The target is a STAS domain-containing protein from a Vulcanimicrobiota bacterium, and the binder is a small helical protein of 86 residues. STAS domains are best known from bacterial anti-sigma factor antagonists and sulfate transporters. The structures here are computed, and so is every verdict on binding, which rests on how a structure prediction model judged the interface; nothing was measured.

Target sequence: MKTKTTKVQIFASDLLDIERDEARIDAIVDRHTERVVVDIAELSILDVGRMRSLVALLRRSRAHGIEFSVRTSHDEVRRQLALTGLDRILEIDGDSAA

Starting binder sequence: MGFFLLLALLSDSLLEKLYDYIENGDPSPEEAFDKFLELIAEELNVEKDSDYMKEKRKEFKKAGKDEYNEFKKDVRELIKEIKKRQ

Predicted structure:
Amino acid sequence: MKTKTTKVQIFASDLLDIERDEARIDAIVDRHTERVVVDIAELSILDVGRMRSLVALLRRSRAHGIEFSVRTSHDEVRRQLALTGLDRILEIDGDSAA
Amino acid sequence: MGFFLLLALLSDSLLEKLYDYIENGDPSPEEAFDKFLELIAEELNVEKDSDYMKEKRKEFKKAGKDEYNEFKKDVRELIKEIKKRQ
């Protein structure tokens, strides 16, 4: 059992405490992490604090070459990500209609 | 115009740089938005001439005097919130 490929899933409630917590970010983005998925499908709107935490995780994941995506279900959240242009920088799993 | 959400992209330190630039330099709207875009590019590690930056620059060109006043107000509000958090 040499290498374990891992996908770390972060939910909306987890985002509230991350933006300034380097230890939490280090725990999420470790050397065995291949993909980080931030699942905010439950959110009907993306608040500023969660947005800042999302960017902090994105920056750390990109610095380590780790795949990063966001799962959404509400149109307003997708619109917010499009307005910031983050939809052009990160993968959005916007298949809520499926 | 969603300036508030775009301003949220900046780390505390870059947002403070933007705030100082606006308050100490009294820049024109164009100068202020150019500085903001520069800081976004730094934060997200994207090229200044990238398609992302060109699109944002195009969006900001549509901003008039009222939008710029709202932008400055949003910067001040976010700085105020950051100071509360310590």

The site on the target combined a greasy surface with a positively charged rim. Its helices supplied V48, M51, V55, L58, L83, L86 and I89, along with T84, Q80 and the arginines R52, R59, R62 and R88. Loops added E19, R20, L46 and G85.

In the starting model, binder helix 1 laid F4, L5, L6, A8 and L9 over the greasy part. Acidic D12 and E43 paired with target arginines, D12 with R20 and R52, and E43 with R59. On helix 4, the side chains of Y52 and K56 hydrogen-bonded to the target's backbone at T84 and L83. R85, on the last helix, paired with the target's E19. Each step below changed one or two binder residues in the template, the best-ranked design up to that point.

### Step 1: L78W

Binder L78, on helix 5, made only slight contact with the target's V48. The replacement put a large aromatic ring there.

The new design ranked higher and became the template. W78 now rested against both V48 and R52, although K56 lost its contact with T84. The likely reason is size: tryptophan can cover more of the target's surface than leucine.

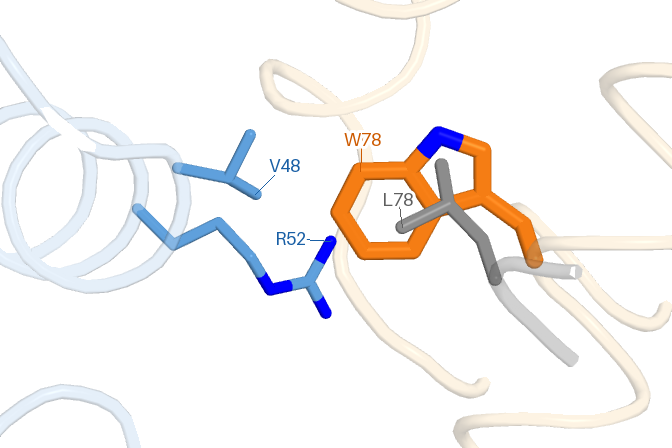
The L78W replacement, with the old side chain in gray, the new one in orange, and the target's V48 and R52 in blue. Throughout, dashed lines are the polar contacts of just the one model drawn; the discussion ignores those that don't recur across predictions.

### Step 2: L9M and Y52D

Binder L9, on helix 1, sat against the target's T84 and L86. Y52, on helix 4, touched G85, R88 and I89, and its side chain hydrogen-bonded to the backbone of T84. The replacements were methionine at 9 and aspartate at 52.

This pair ranked lower, so the template stayed as it was. The model placed neither new side chain with confidence. Losing the tyrosine's broad ring probably hurt, but the two changes cannot be separated here.

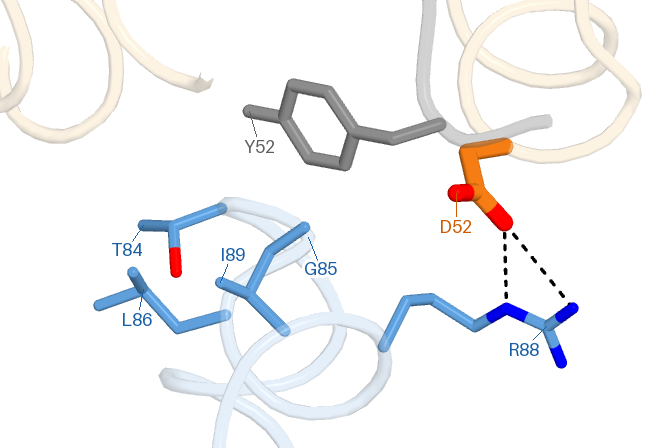
The Y52D replacement beside the target's T84, G85, L86, R88 and I89.

### Step 3: F4Y and V46L

Binder F4, near the start of helix 1, only grazed the target's V48. V46, in a loop, lay against I89. F4Y added a hydroxyl group to the ring, and V46L lengthened a greasy side chain.

The design ranked higher and became the new template. Y4 now sat firmly on V48, and L46 kept its contact with I89. Elsewhere, A8 reached M51, and the backbone of R85 hydrogen-bonded to R20. Better greasy contact may explain the gain, but the credit belongs to the pair.

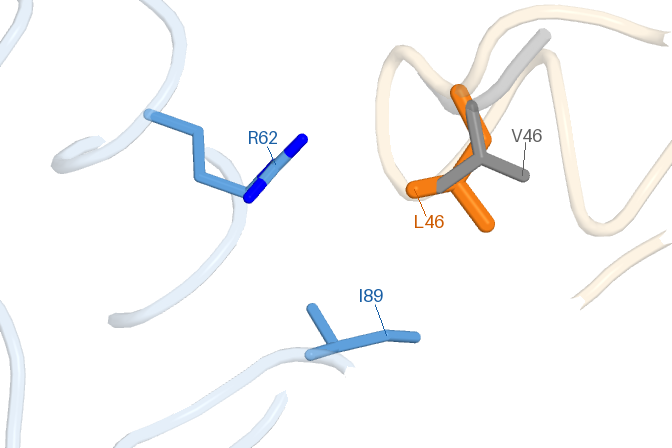
The V46L replacement near the target's R62 and I89.

### Step 4: L46A

Binder L46 touched the target's I89. This single replacement cut the side chain down to a methyl group.

The result ranked far lower, and the template was kept. A46 had no lasting contact with the target, and a new salt bridge between binder E55 and R88 did not make up for it. Alanine is probably too short to cover I89.

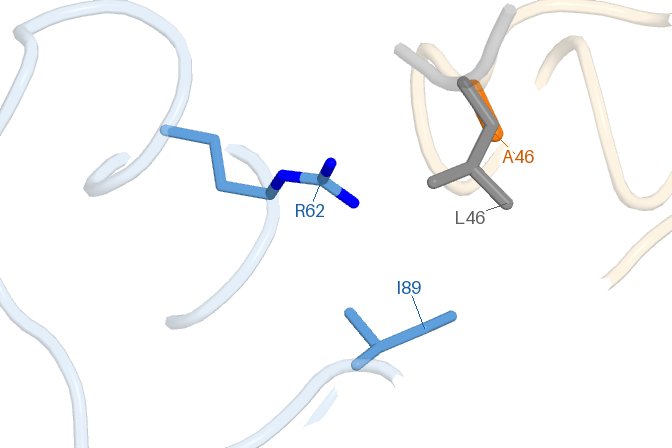
The L46A replacement near the target's R62 and I89.

### Step 5: E43D and D74I

Binder E43, on helix 3, lay against the target's R59 and formed a salt bridge with it. D74, on helix 5, had no lasting contact with the target. E43D kept the negative charge on a shorter side chain, while D74I swapped a charge for a greasy group.

The pair ranked lower, leaving the template unchanged. D43 kept both of its interactions with R59, and L44 gained contact there too. But L5 lost M51 and T84, and R85 lost its salt bridge with E19. The contacts do not show which replacement was responsible.

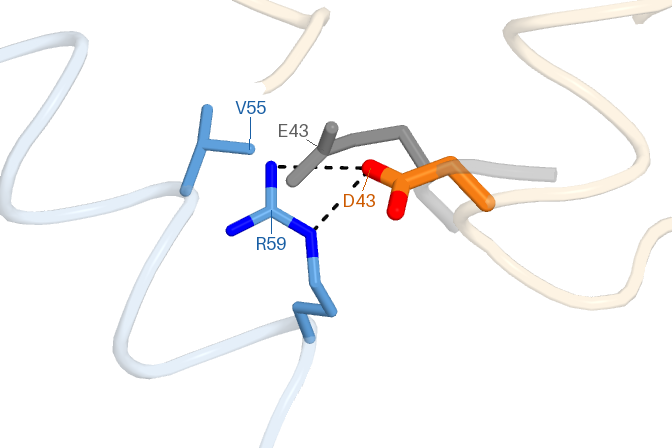
The E43D replacement near the target's V55 and R59.

### Step 6: L9M and K56R

Binder L9 rested on the target's T84 and L86, and the side chain of K56, on helix 4, hydrogen-bonded to the backbone of L83. Methionine is similar in size to leucine but more flexible, and arginine keeps lysine's positive charge.

This version ranked lower and was not carried forward. Yet M9 held the same two neighbors, and R56 bonded to the backbone of both L83 and T84. The listed contacts do not explain the drop.

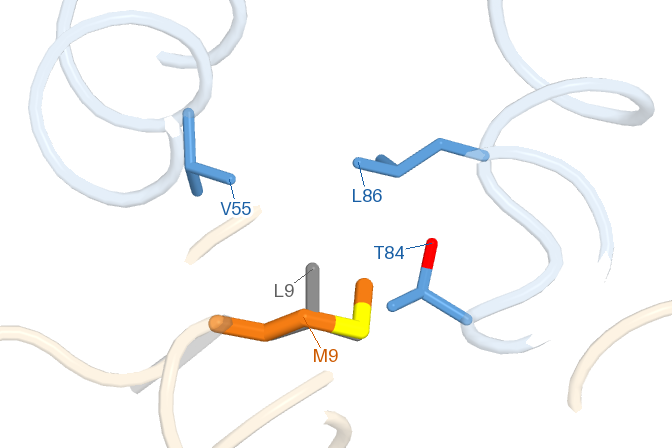
The L9M replacement beside the target's V55, T84 and L86.

### Step 7: L46F

Binder L46 still covered the target's I89 in the template. Here it alone was exchanged for a larger, aromatic phenylalanine.

The design ranked lower, so L46 remained. F46 did touch I89, as did L44, and E55 paired with R88. In exchange, A8 let go of M51, and Y52 let go of I89. The bulkier ring may have disturbed its neighbors.

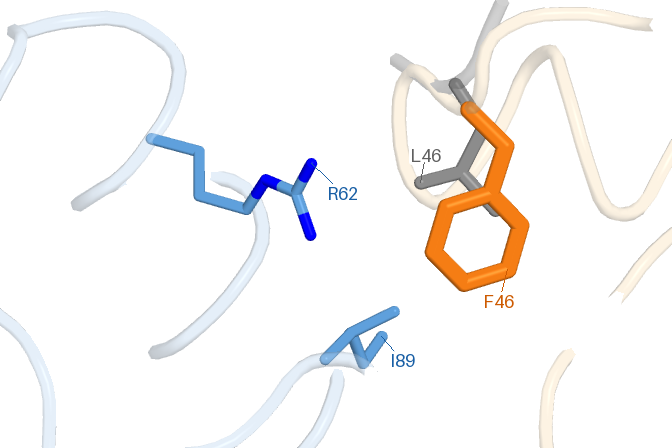
The L46F replacement near the target's R62 and I89.

### Step 8: L9R and N45D

Binder L9 contacted the target's T84 and L86, while N45, in a loop, made slight contact with R62. The replacements brought a positive charge to position 9 and a negative one to position 45.

Together they ranked lower, and the template stood. R9 hydrogen-bonded to the backbone of T84 but gave up L86, and D45 made no lasting contact despite the positive charge of R62 nearby. Putting a charge against a greasy patch is a plausible cost, though the pair leaves this unproven.

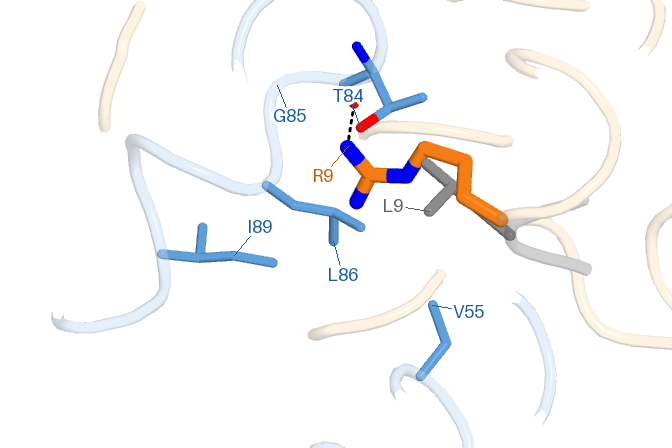
The L9R replacement among the target's V55, T84, G85, L86 and I89.

### Step 9: L46E and E55S

Binder L46 lay on the target's I89, and E55, on helix 4, lightly touched R88. L46E introduced an acid close to R62, while E55S removed one close to R88.

The pair ranked lower and was set aside. E46 did form a salt bridge with R62 while still touching I89, and S55 hydrogen-bonded to R88. Even so, E43 lost its packing against R59. A charged group is probably a poorer partner for I89 than leucine, but the loss of E55 may also have counted.

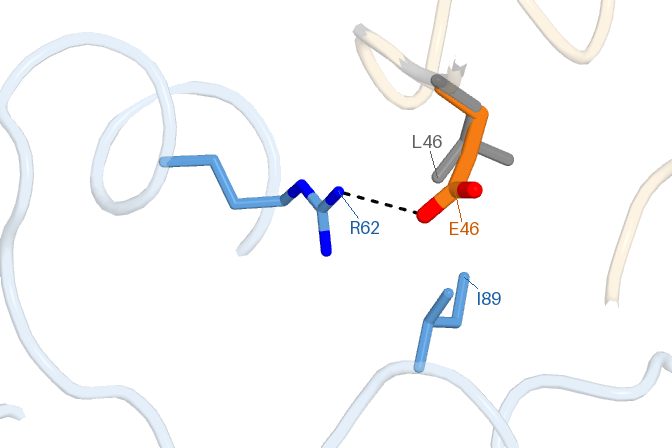
The L46E replacement near the target's R62 and I89.

### Step 10: A8Q

Binder A8, on helix 1, touched the target's M51. This lone replacement put a longer, polar side chain in its place.

It ranked lower, so alanine stayed in the template. Q8 still met M51, and its backbone hydrogen-bonded to R52. Around it, however, Y4 lost V48, and L5 lost both M51 and Q80. The extra bulk probably crowded the helix's other contacts.

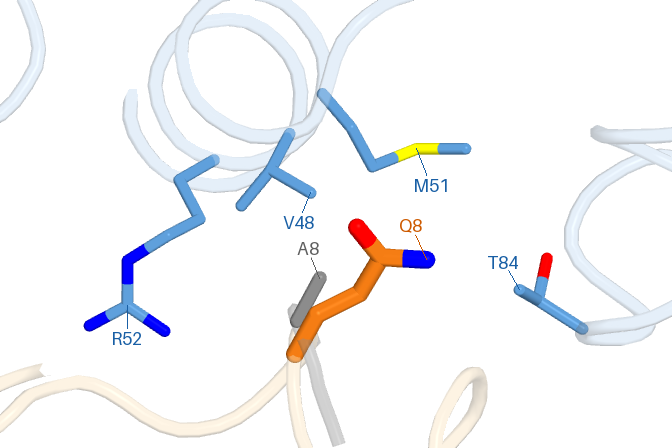
The A8Q replacement among the target's V48, M51, R52 and T84.

### Step 11: L44V and K56T

The backbone of binder L44, on helix 3, hydrogen-bonded to the target's R62, and the side chain of K56 bonded to the backbone of L83. Both positions received shorter side chains.

The design ranked far lower, and neither change was kept. V44 held its backbone bond and touched L58, but T56 lost the bond to L83 and only brushed R88. Y4 and A8 also lost their contacts with V48 and M51. Threonine's short reach is a likely part of the problem, though the joint test does not clear V44.

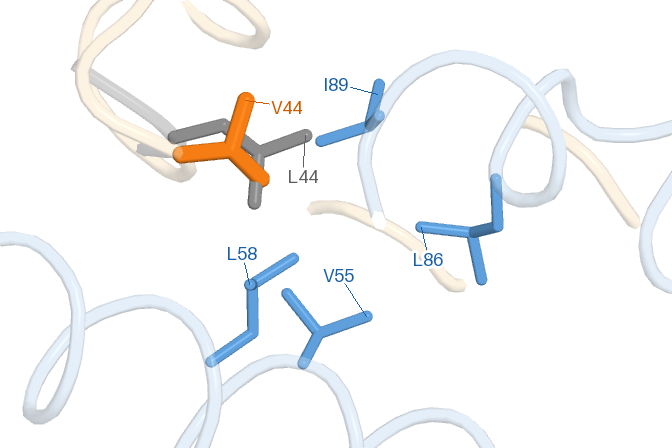
The L44V replacement near the target's V55, L58, L86 and I89.

### Step 12: L15T and L46H

Binder L15, on helix 2, made marginal contact with the target's R52, and L46 covered I89. Both leucines gave way to more polar residues, threonine and histidine.

This combination ranked far lower, and the template was unchanged. T15 had no lasting contact, and H46 only skimmed I89. Less greasy cover over I89 is the likelier reason, but L15T may have contributed.

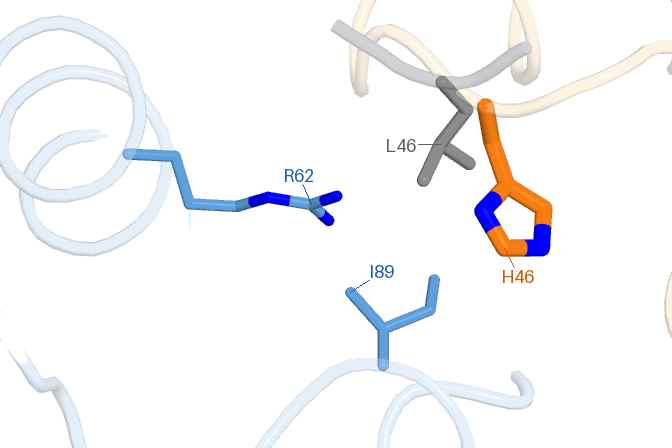
The L46H replacement near the target's R62 and I89.

### Step 13: D12K and E43V

Binder D12, on helix 2, formed salt bridges with the target's R20 and R52, and E43 formed one with R59. D12K reversed a charge, and E43V removed one.

The pair ranked far lower and was dropped. K12 and V43 kept only faint contacts, and all three salt bridges were gone. The loss of negative charge facing arginines probably explains much of this, with K12 adding repulsion.

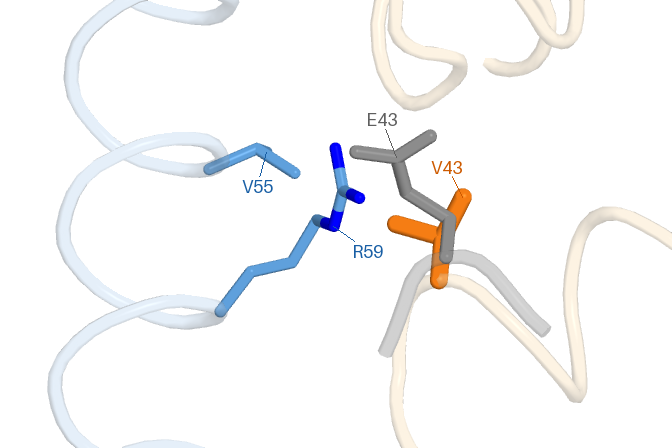
The E43V replacement near the target's V55 and R59.

### Step 14: L5I and Y52G

Binder L5, on helix 1, touched the target's M51, Q80 and T84. Y52 lay on G85 and I89, and its side chain bonded to the backbone of T84. L5I altered only the side chain's shape, whereas Y52G removed the side chain entirely.

The design ranked far lower, so the template held. I5 kept all three neighbors, while G52 retained only a slight touch on R88. The missing tyrosine is the likelier cause, although L5I was not tested alone.

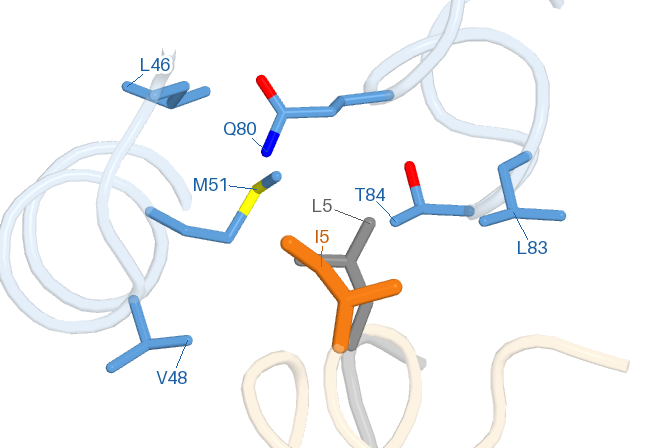
The L5I replacement among the target's L46, V48, M51, Q80, L83 and T84.

### Step 15: L9M and E43D

Binder L9 again rested on the target's T84 and L86, and E43 still paired with R59. This step joined two replacements that had each appeared earlier with other partners.

The combination ranked higher and became the template. M9 added V55 to its neighbors, and D43 kept its salt bridge. L44 now touched R59, and the backbone of N45 bonded to R62, while the backbone bond from R85 to R20 disappeared. The extra contacts may explain the gain, but neither replacement can claim it alone.

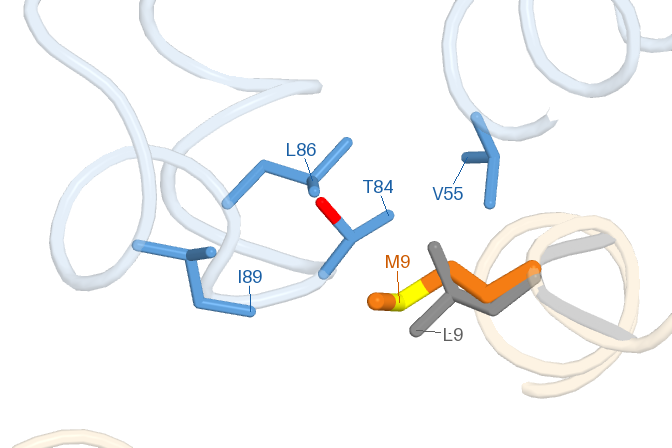
The L9M replacement among the target's V55, T84, L86 and I89.

### Step 16: L10Y and E55L

The backbone of binder L10, in the loop after helix 1, hydrogen-bonded to the target's R52, and E55 lay against R88. The replacements were a bulky tyrosine and an uncharged leucine.

This design ranked far lower and was not adopted. Y10 lost the backbone bond and only brushed R52 and R59. L55 still touched R88 but no longer offered it a negative charge. Y4, L5 and M9 each lost a contact as well, perhaps because the larger ring disturbed helix 1.

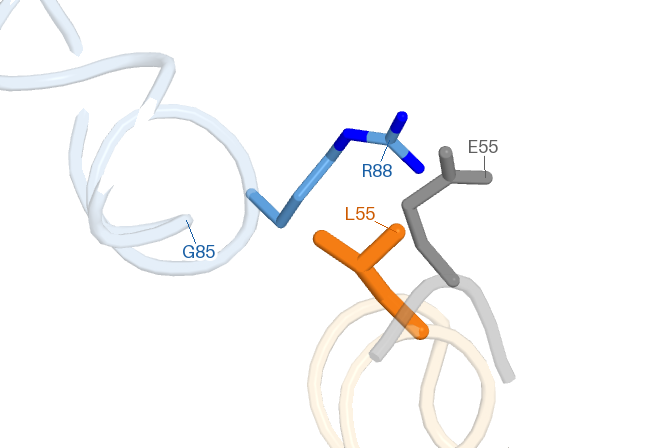
The E55L replacement near the target's G85 and R88.

### Step 17: S11L and N45Q

Binder S11, in the same loop as L10, lightly touched the target's R52 and R59, and the backbone of N45 bonded to R62. S11L brought in a greasy side chain, and N45Q a slightly longer amide.

The pair ranked lower, so the template from step 15 remained. L11 lay against R59, and Q45 kept the backbone bond, but M9 lost T84. The contacts give no clear reason for the drop.

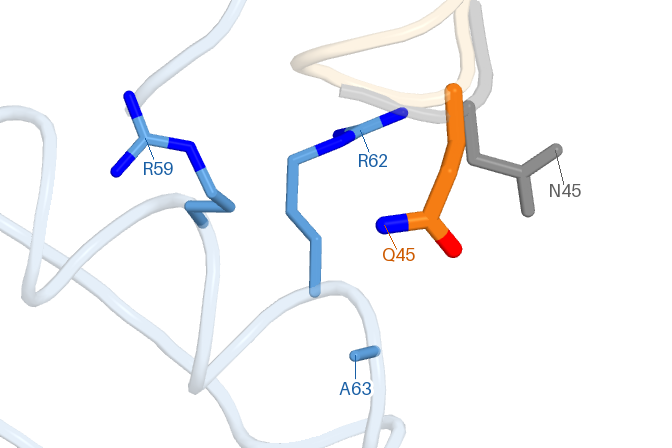
The N45Q replacement near the target's R59, R62 and A63.

### What this target wants from a binder

The best-ranked design was the one from step 15, carrying F4Y, L9M, E43D, V46L and L78W. It ranked far higher than the start, with a confidently predicted interface.

Final binder sequence: MGFYLLLAMLSDSLLEKLYDYIENGDPSPEEAFDKFLELIAEDLNLEKDSDYMKEKRKEFKKAGKDEYNEFKKDVREWIKEIKKRQ

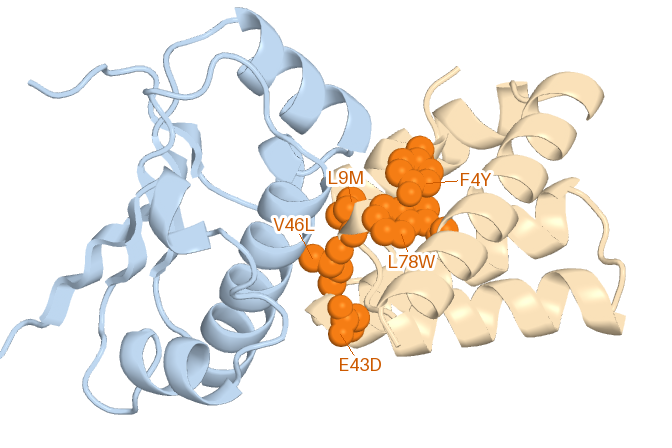
The whole final complex, with the target in pale blue, the binder in pale orange, and the side chains that differ from the start as orange spheres.

The predictions favor a greasy helix 1 against V48, M51, T84 and L86, with leucine at 5 and 6 and a small alanine at 8. Position 9 suits an uncharged, flexible side chain, but methionine ranked higher only alongside E43D. Aromatic residues at 4 and 78 cover V48, and only the tryptophan at 78 earned its credit alone.

Position 46 gives the clearest lesson: leucine suits I89, while alanine and phenylalanine each ranked lower alone. Glutamate and histidine also ranked lower, though in pairs.

Around the rim, the predictions favor acids at 12 and 43 facing the target's arginines, and probably at 55 too. On helix 4, Y52 and K56 look worth keeping for their bonds to the target's backbone, as every design that changed either one ranked lower, always with a second change present. What to avoid is lost greasy cover over I89, added bulk at 8, and positive charge facing R20 and R52.